Biochemist: A phenylalanine on one of the target's loops is ringed by binder side chains. The target is a helix-turn-helix transcriptional regulator from a Saprospiraceae bacterium, possibly just one domain of it.

Target: MNLDTISTREKQVLYLLANEYRTDEIADKLFISPHTVISHRRHLLEKLNVRNTAGMVRVAFECGLLRIPVFARDPYS

Starting nanobody, numbered sequentially along the chain: QVQLVESGGGVVQPGRSLRLSCAASGSISGIVSMGWYRQAPGKQRELVASIAVDDGKTNYADSVKGRFTISRDNSKNTMYLQMNSLKPEDTAVYYCYAFQILDLTPVSGNARDYWGQGTQVTVSS

Structure prediction before any mutation:
């Protein structure tokens, strides 16, 4: 896993994917092409060694690229 | 909260120039992109120009390429739109826009859109 090579733009794309943004929405918000968003997503899959967005989000939480909200509570605790 | 304040609009003759400014204030940390939109009477709001905060990459609508230039002064948190060779079809309300990602917590509300109140640009003889 090569976390030091994840660019600022890739982190922004990762964050937006985790917030359920679609490729076209990410492109619109970051003012980049949908092709560029897809390329960033592909690079994230490779760098995090995962197969899809669900794996990407899981690993991002495990390695600290994404954080669990402080106010979130386990509903079963 | 981010506040966006536009200035520089007005009435000008065709072929003249105007420079719009958009000052960003408040909790501006995490703004990742900014842009100018415009809305002419009876038309949908359209993107005119945009700038990425990270690397300064710019994009322009085809209708304004070569005439308009977007820029940003990082030290003042101010974005500019230089509008040269203005045409009557450039007449519109121009809105400043910013997109903010507050932090790495993936919850609703940590990615936010901000809009200015708009400034009128009128190009007429």
């Amino acid at each position: 896993m090569n976390l030091d090579t994840i660019s600022t733009r890739e982190k922004q794309v990762l964050y937006l994917l985790a917030n359920e943004y679609r490729t076209d929405e990410i492109a619109d918000k970051l003012f980049i092409s949908p092709h560029t968003v897809i390329s960033h997503r592909r690079h994230l899959l490779e760098k995090l060694n995962v197969r899809n967005t669900a794996g990407m989000v899981r690993v991002a939480f495990e390695c600290g690229l994404l954080r669990i909200p402080v106010f979130a509570r386990d509903p079963y605790s | 909260q981010v506040q966006l304040v536009e200035s520089g609009g007005g009435v000008v003759q065709p072929g003249r120039s105007l420079r719009l400014s958009c000052a960003a204030s408040g909790s501006i940390s995490g703004i990742v992109s900014m842009g100018w939109y415009r809305q002419a009477p009876g038309k949908q709001r359209e993107l005119v120009a945009s700038i990425a905060v990270d690397d300064g990459k710019t994009n322009y609508a085809d209708s304004v390429k070569g005439r308009f230039t977007i820029s940003r002064d990082n030290s003042k948190n101010t974005m500019y739109l230089q509008m040269n060779s203005l045409k009557p079809e450039d007449t519109a309300v121009y809105y400043c826009y910013a997109f903010q990602i507050l932090d790495l917590t993936p919850v609703s509300g940590n990615a936010r859109d901000y809009w200015g109140q708009g400034t009128q640009v009128t190009v007429s003889s």

Structural biologist: That is the target's F31, which meets the binder's S33, Y37, L47, S50 and Y97, while CDR3 lies across neighboring helices and loops. None of these binders has been made or assayed, so structures and outcomes alike are computed. Each step is compared with the template, the best design so far.

Biochemist: The binder's D113, in CDR3, forms a salt bridge with the target's K29. Would swapping the template for D113->N improve it?

Structural biologist: No, a predicted setback. The complex has no reliable pose. Asparagine keeps the shape but drops the charge, so the attraction to lysine probably matters.

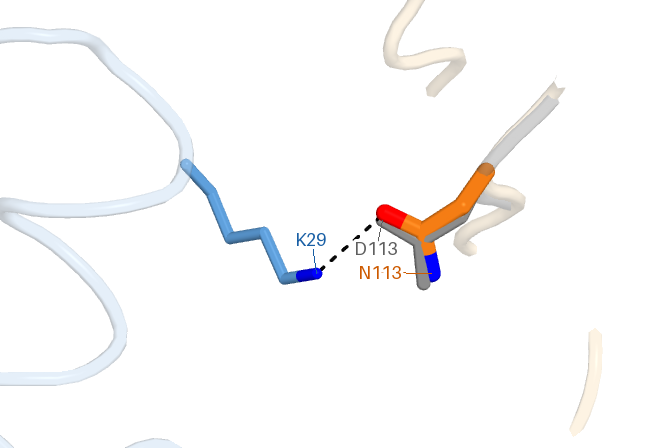
D113->N beside the target's K29, with the old side chain gray, the new one orange and target residues blue. Only one of the repeated predictions is pictured each time, with dashes for its possible hydrogen bonds; the discussion ignores those that don't recur across predictions.

Biochemist: N59 in CDR2 hydrogen-bonds to the target's F31 backbone, and I101 in CDR3 rests against its Q12, Y15 and L16. What is the expected effect of N59->Q/I101->N?

Structural biologist: It is expected to diminish binding, and the placement is too uncertain to read contacts. A polar amide may suit that largely hydrophobic patch less than isoleucine does, but the two mutations can't be separated.

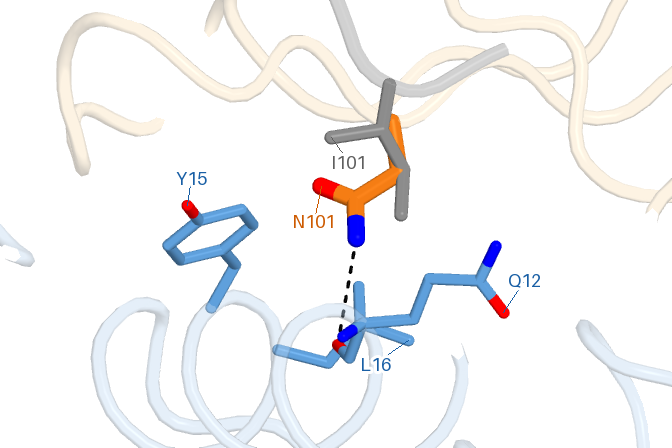
I101->N with the target's Q12, Y15 and L16.

Biochemist: V107 in CDR3 touches the target's P69 and makes a backbone hydrogen bond to its N19. Briefly, V107->I and binding?

Structural biologist: Improves it, in the prediction, and becomes the template. I107 keeps the N19 bond, packs against the target's A18, F61 and L66, and pairs backbones with R67. The binder's L104 gives up its own R67 bond and settles against the target's K11 and Q12. The gain may come from this reseating of the loop.

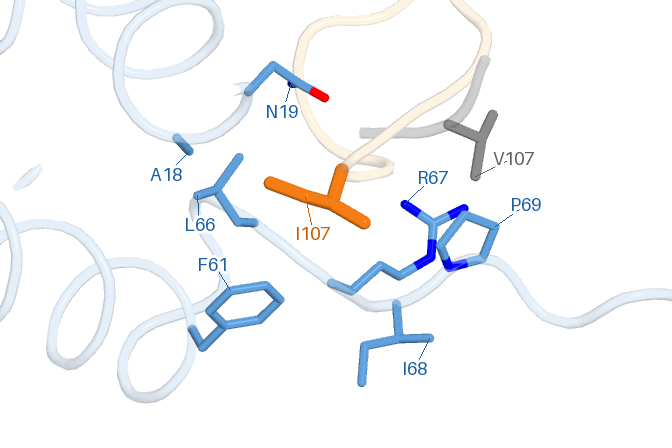
V107->I near the target's A18, N19, F61 and R67, with the old binder laid onto the new pose.

Biochemist: Back to the binder's D113 and its salt bridge with the target's K29. D113->W, good idea or bad?

Structural biologist: Bad idea; predicted binding drops sharply, and no dependable pose emerges. Like asparagine, tryptophan lacks the charge, and its bulk may add to the cost.

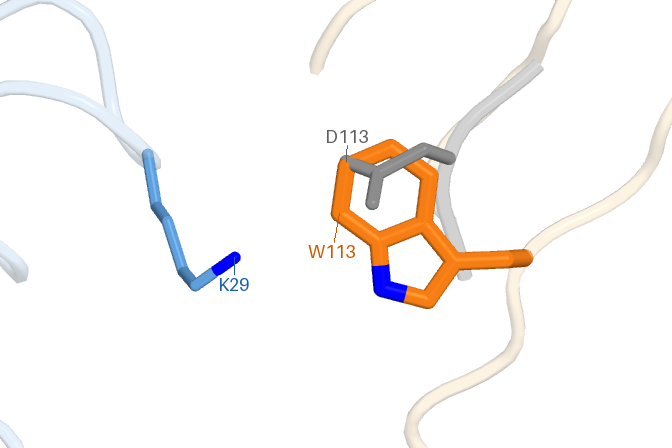
D113->W beside the target's K29.

Biochemist: P106 in CDR3 now lies against the target's P69. Would P106->V improve on the template?

Structural biologist: Yes, a predicted improvement, and we carry it forward. V106 touches both R67 and P69, and the binder's D103 regains a salt bridge with R67 that the starting design had, though T105 loses some packing. Removing the proline ring may let the loop fit this stretch of target more closely.

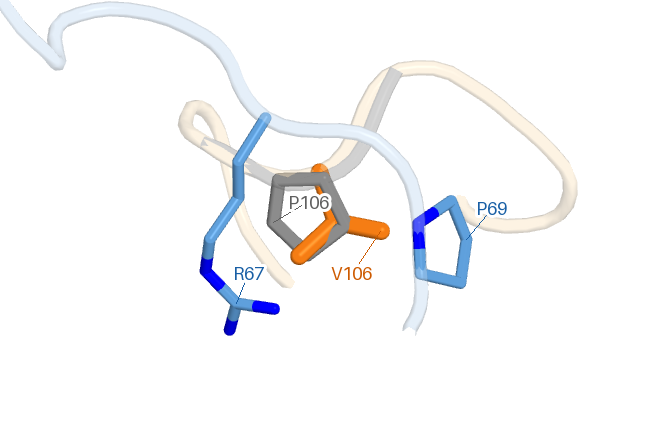
P106->V with the target's R67 and P69.

Biochemist: In this template, I107 contacts the target's A18, F61 and I68, with backbone bonds to N19 and R67. What should we expect from I107->V?

Structural biologist: No real effect on predicted binding, so isoleucine stays. Valine packs against F61 and L66 and keeps the R67 pairing but not the N19 bond, while the binder's N110 shifts its contacts with the target's Y15. With V106 present, the extra carbon appears dispensable.

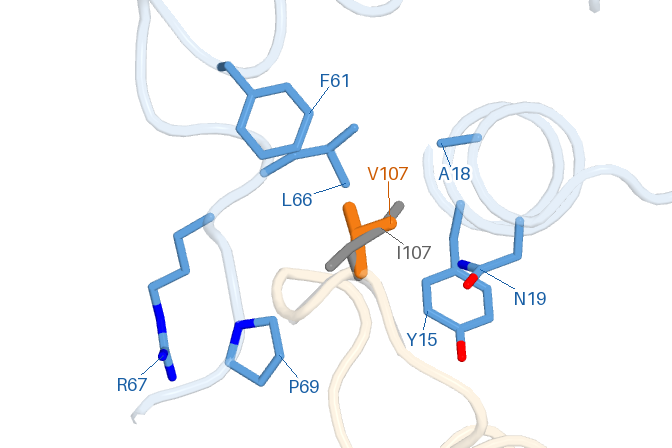
I107->V among the target's A18, N19, F61, L66 and R67.

Biochemist: The binder's V106 sits against the target's R67 and P69. In short, V106->L?

Structural biologist: No appreciable effect is predicted, and we keep valine. Leucine touches the same two residues, which suggests room for either aliphatic side chain and no reward for extra length.

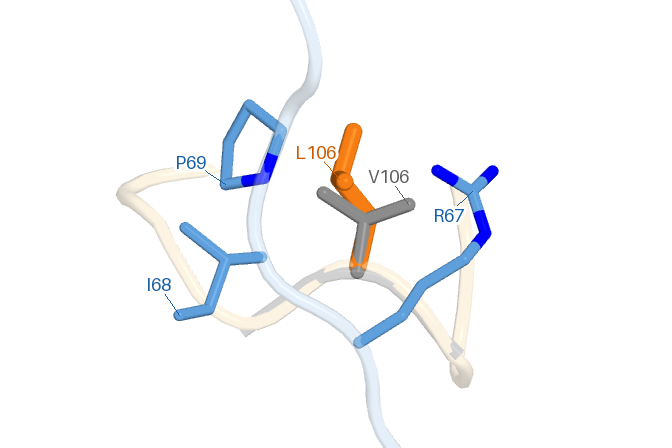
V106->L with the target's R67, I68 and P69.

Biochemist: F99 in CDR3 packs against the target's L16, K29 and L30. Is F99->D a good idea or a bad one?

Structural biologist: A bad one; modelled affinity falls steeply, and the binder has no trustworthy placement. The ring probably shelters two leucines and the hydrocarbon part of the lysine. A short, charged side chain can't do that, even with a positive partner nearby.

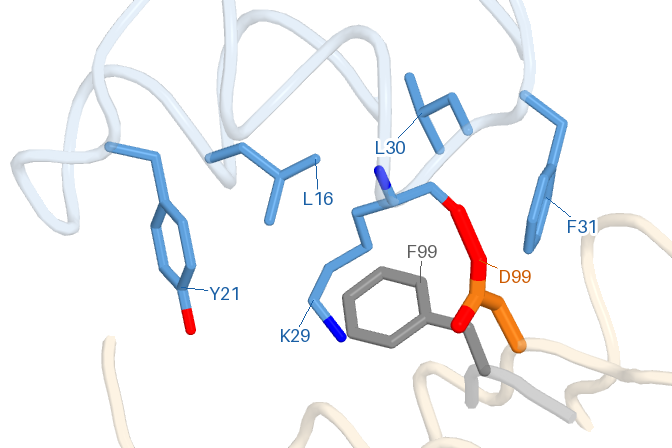
F99->D near the target's L16, K29 and L30.

Biochemist: The binder's N59 still hydrogen-bonds to the target's F31 backbone. Would switching to N59->L be an improvement?

Structural biologist: No, it is predicted to be a lateral change, and the template stands. Leucine can't make that bond and only grazes F31, so the bond seems to contribute little.

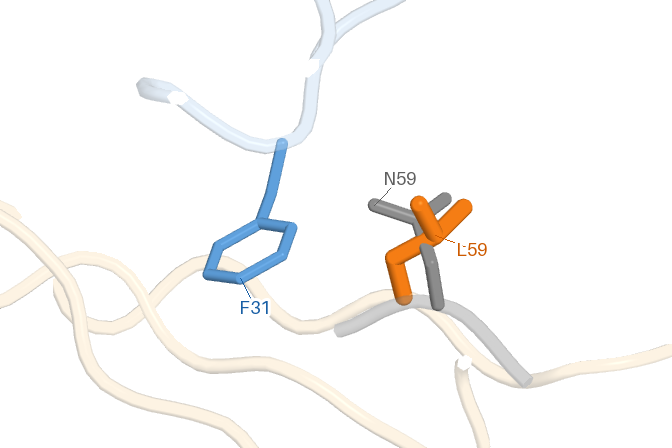
N59->L beside the target's F31.

Biochemist: Y97, at the base of CDR3, packs against the target's F31. What is expected of Y97->M?

Structural biologist: It is expected to weaken binding. Methionine still reaches F31, so a lost partner doesn't explain it. A flat, rigid ring may simply support the phenylalanine better than a flexible chain.

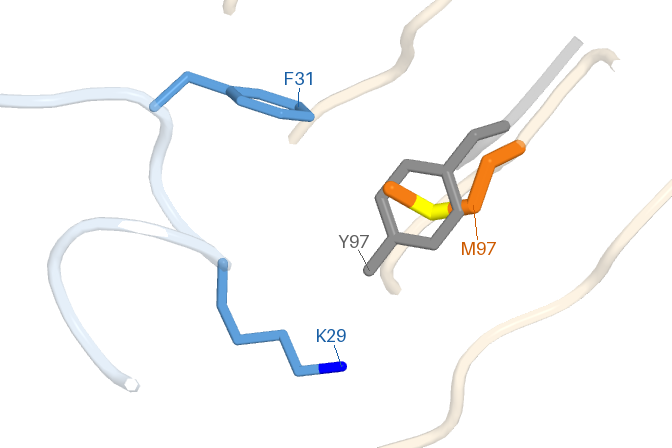
Y97->M with the target's K29 and F31.

Biochemist: And N59->E, at the binder position that bonds to the target's F31 backbone? Briefly?

Structural biologist: Essentially no predicted effect, so asparagine remains. Glutamate makes only glancing contact with F31. The position apparently tolerates a negative charge as readily as a hydrophobic group.

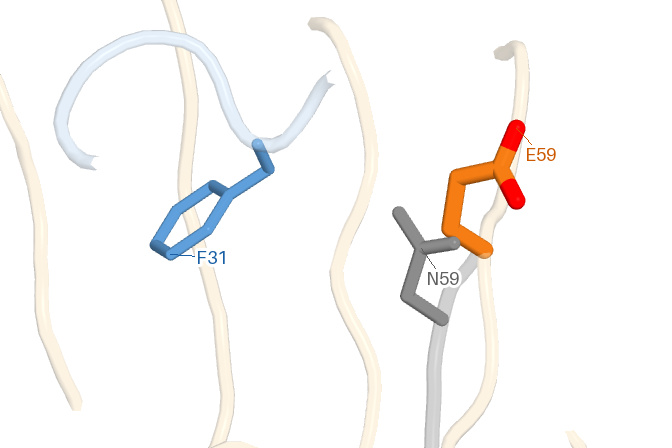
N59->E beside the target's F31.

Biochemist: In CDR3, L102 has no lasting target contact, and T105 pairs its backbone with the target's R67. L102->P/T105->G, good idea or bad?

Structural biologist: Good idea; predicted affinity rises, and this is the new template. P102 also stays clear of the target, G105 keeps the R67 pairing, and the binder's G109 gains a backbone bond to the target's N19. The binder's S33 loses contact with the target's L30, and its D54 loses a salt bridge to the target's R9. Proline restricts a backbone and glycine frees it, so the pair may favor the bound loop shape, but neither can be credited alone.

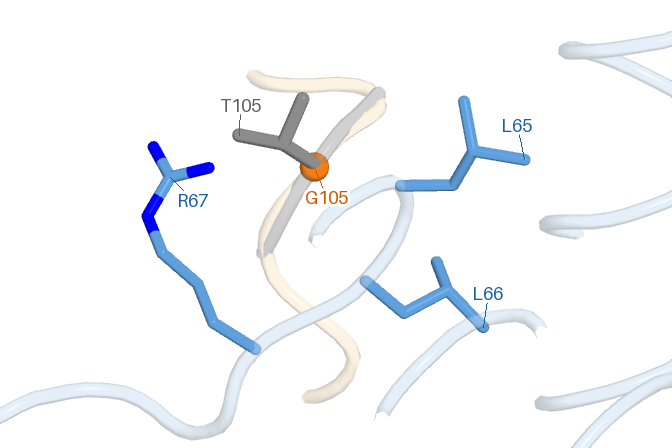
T105->G with the target's L65, L66 and R67.

Biochemist: V32 in CDR1 touches the target's Q12. Would V32->Y make a better template?

Structural biologist: No, the prediction is a setback. Tyrosine still meets Q12, but the binder's I101 no longer does, and small packing gains elsewhere don't compensate. The larger ring may be crowding its neighbor.

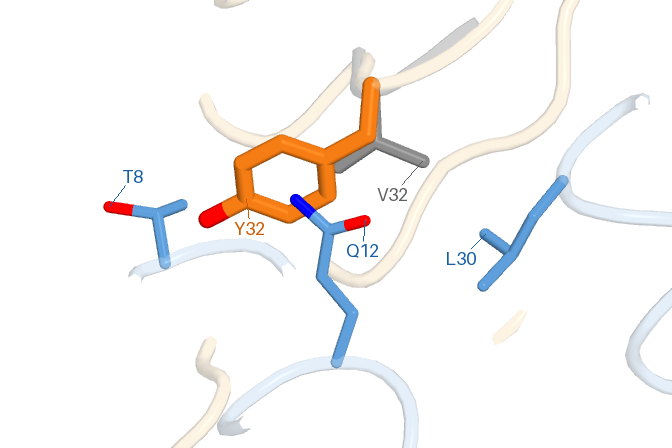
V32->Y near the target's T8, Q12 and L30.

Biochemist: What is the expected effect of N59->H, replacing the binder's amide that bonds to the target's F31 backbone?

Structural biologist: Little or none is expected, and we keep the template. Histidine makes no consistent target contact. Three quite different replacements are tolerated here, which suggests that I101->N was the likelier culprit in the earlier pair, although glutamine alone is untested.

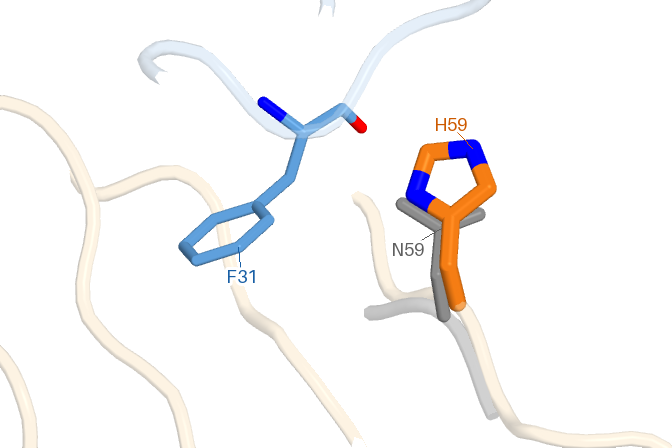
N59->H beside the target's F31.

Biochemist: The binder's I101 covers the target's Q12, Y15 and L16, and its L104 lies against K11, Q12 and Y15. In brief, I101->N/L104->W?

Structural biologist: Impairs predicted binding severely. N101 retains only Y15, while W104 leaves K11 and reaches toward L16. The binder's V32 also loses the target's Q12. Two aliphatic side chains probably fit this helix better than an amide and a bulky ring. Both variants containing N101 fare worse, but neither isolates it.

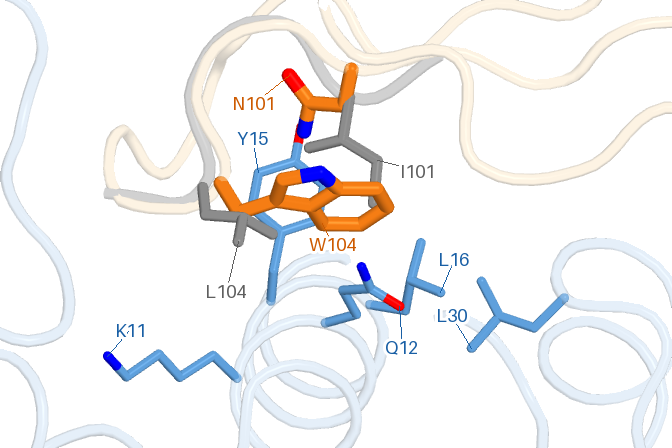
I101->N/L104->W with the target's K11, Q12, Y15 and L16.

Biochemist: The binder's F99 rests on the target's L16, K29 and L30. F99->Q, good idea or bad?

Structural biologist: Bad idea; computed binding drops a long way, with no credible pose. Glutamine is neutral and longer than aspartate, yet it also fares very poorly. The common problem is probably the loss of a large hydrophobic ring.

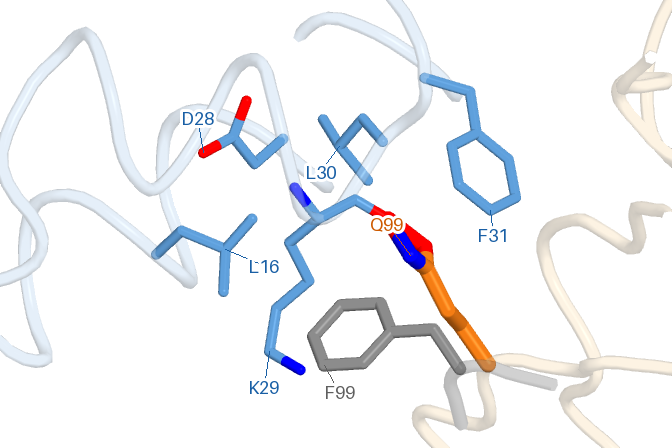
F99->Q near the target's L16, K29 and L30.

Biochemist: Which design comes out best overall?

Structural biologist: The one carrying L102->P/T105->G/P106->V/V107->I, all in CDR3. It is predicted to bind far better than the starting nanobody, with a confidently modelled interface.

Its sequence is: QVQLVESGGGVVQPGRSLRLSCAASGSISGIVSMGWYRQAPGKQRELVASIAVDDGKTNYADSVKGRFTISRDNSKNTMYLQMNSLKPEDTAVYYCYAFQIPDLGVISGNARDYWGQGTQVTVSS

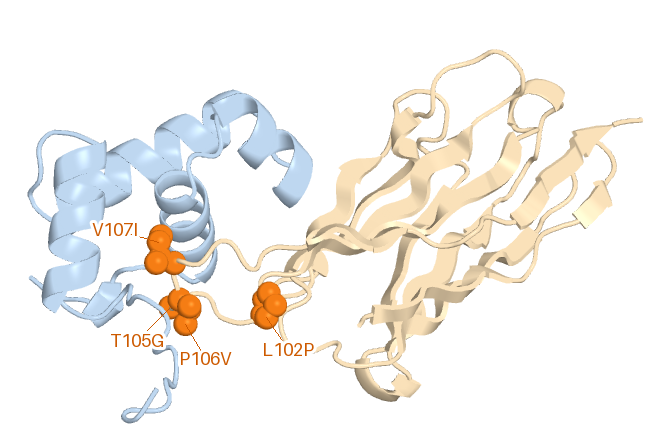
The whole final complex, with the target pale blue, the binder pale orange and the side chains that differ from the start as orange spheres.

Biochemist: So what does this target want from a binder?

Structural biologist: The predictions favor an aromatic ring at binder position 99 over the target's L16 and L30, another at 97 against its F31, and a negative charge at 113 facing its K29. Along the target's Q12 and Y15 they favor compact aliphatic side chains at 32 and, less certainly, at 101 and 104.

Further along CDR3, they favor valine or leucine at 106 against the target's R67 and P69, and isoleucine or valine at 107 against its F61. The pairing of P102 with G105 is also favored, in a loop whose backbone bonds to the target's Y15, N19 and R67. Position 59 looks permissive.

They argue against polar replacements at 99, removing the charge at 113, methionine at 97 and a bulky ring at 32, and they cast doubt on asparagine at 101, particularly alongside tryptophan at 104.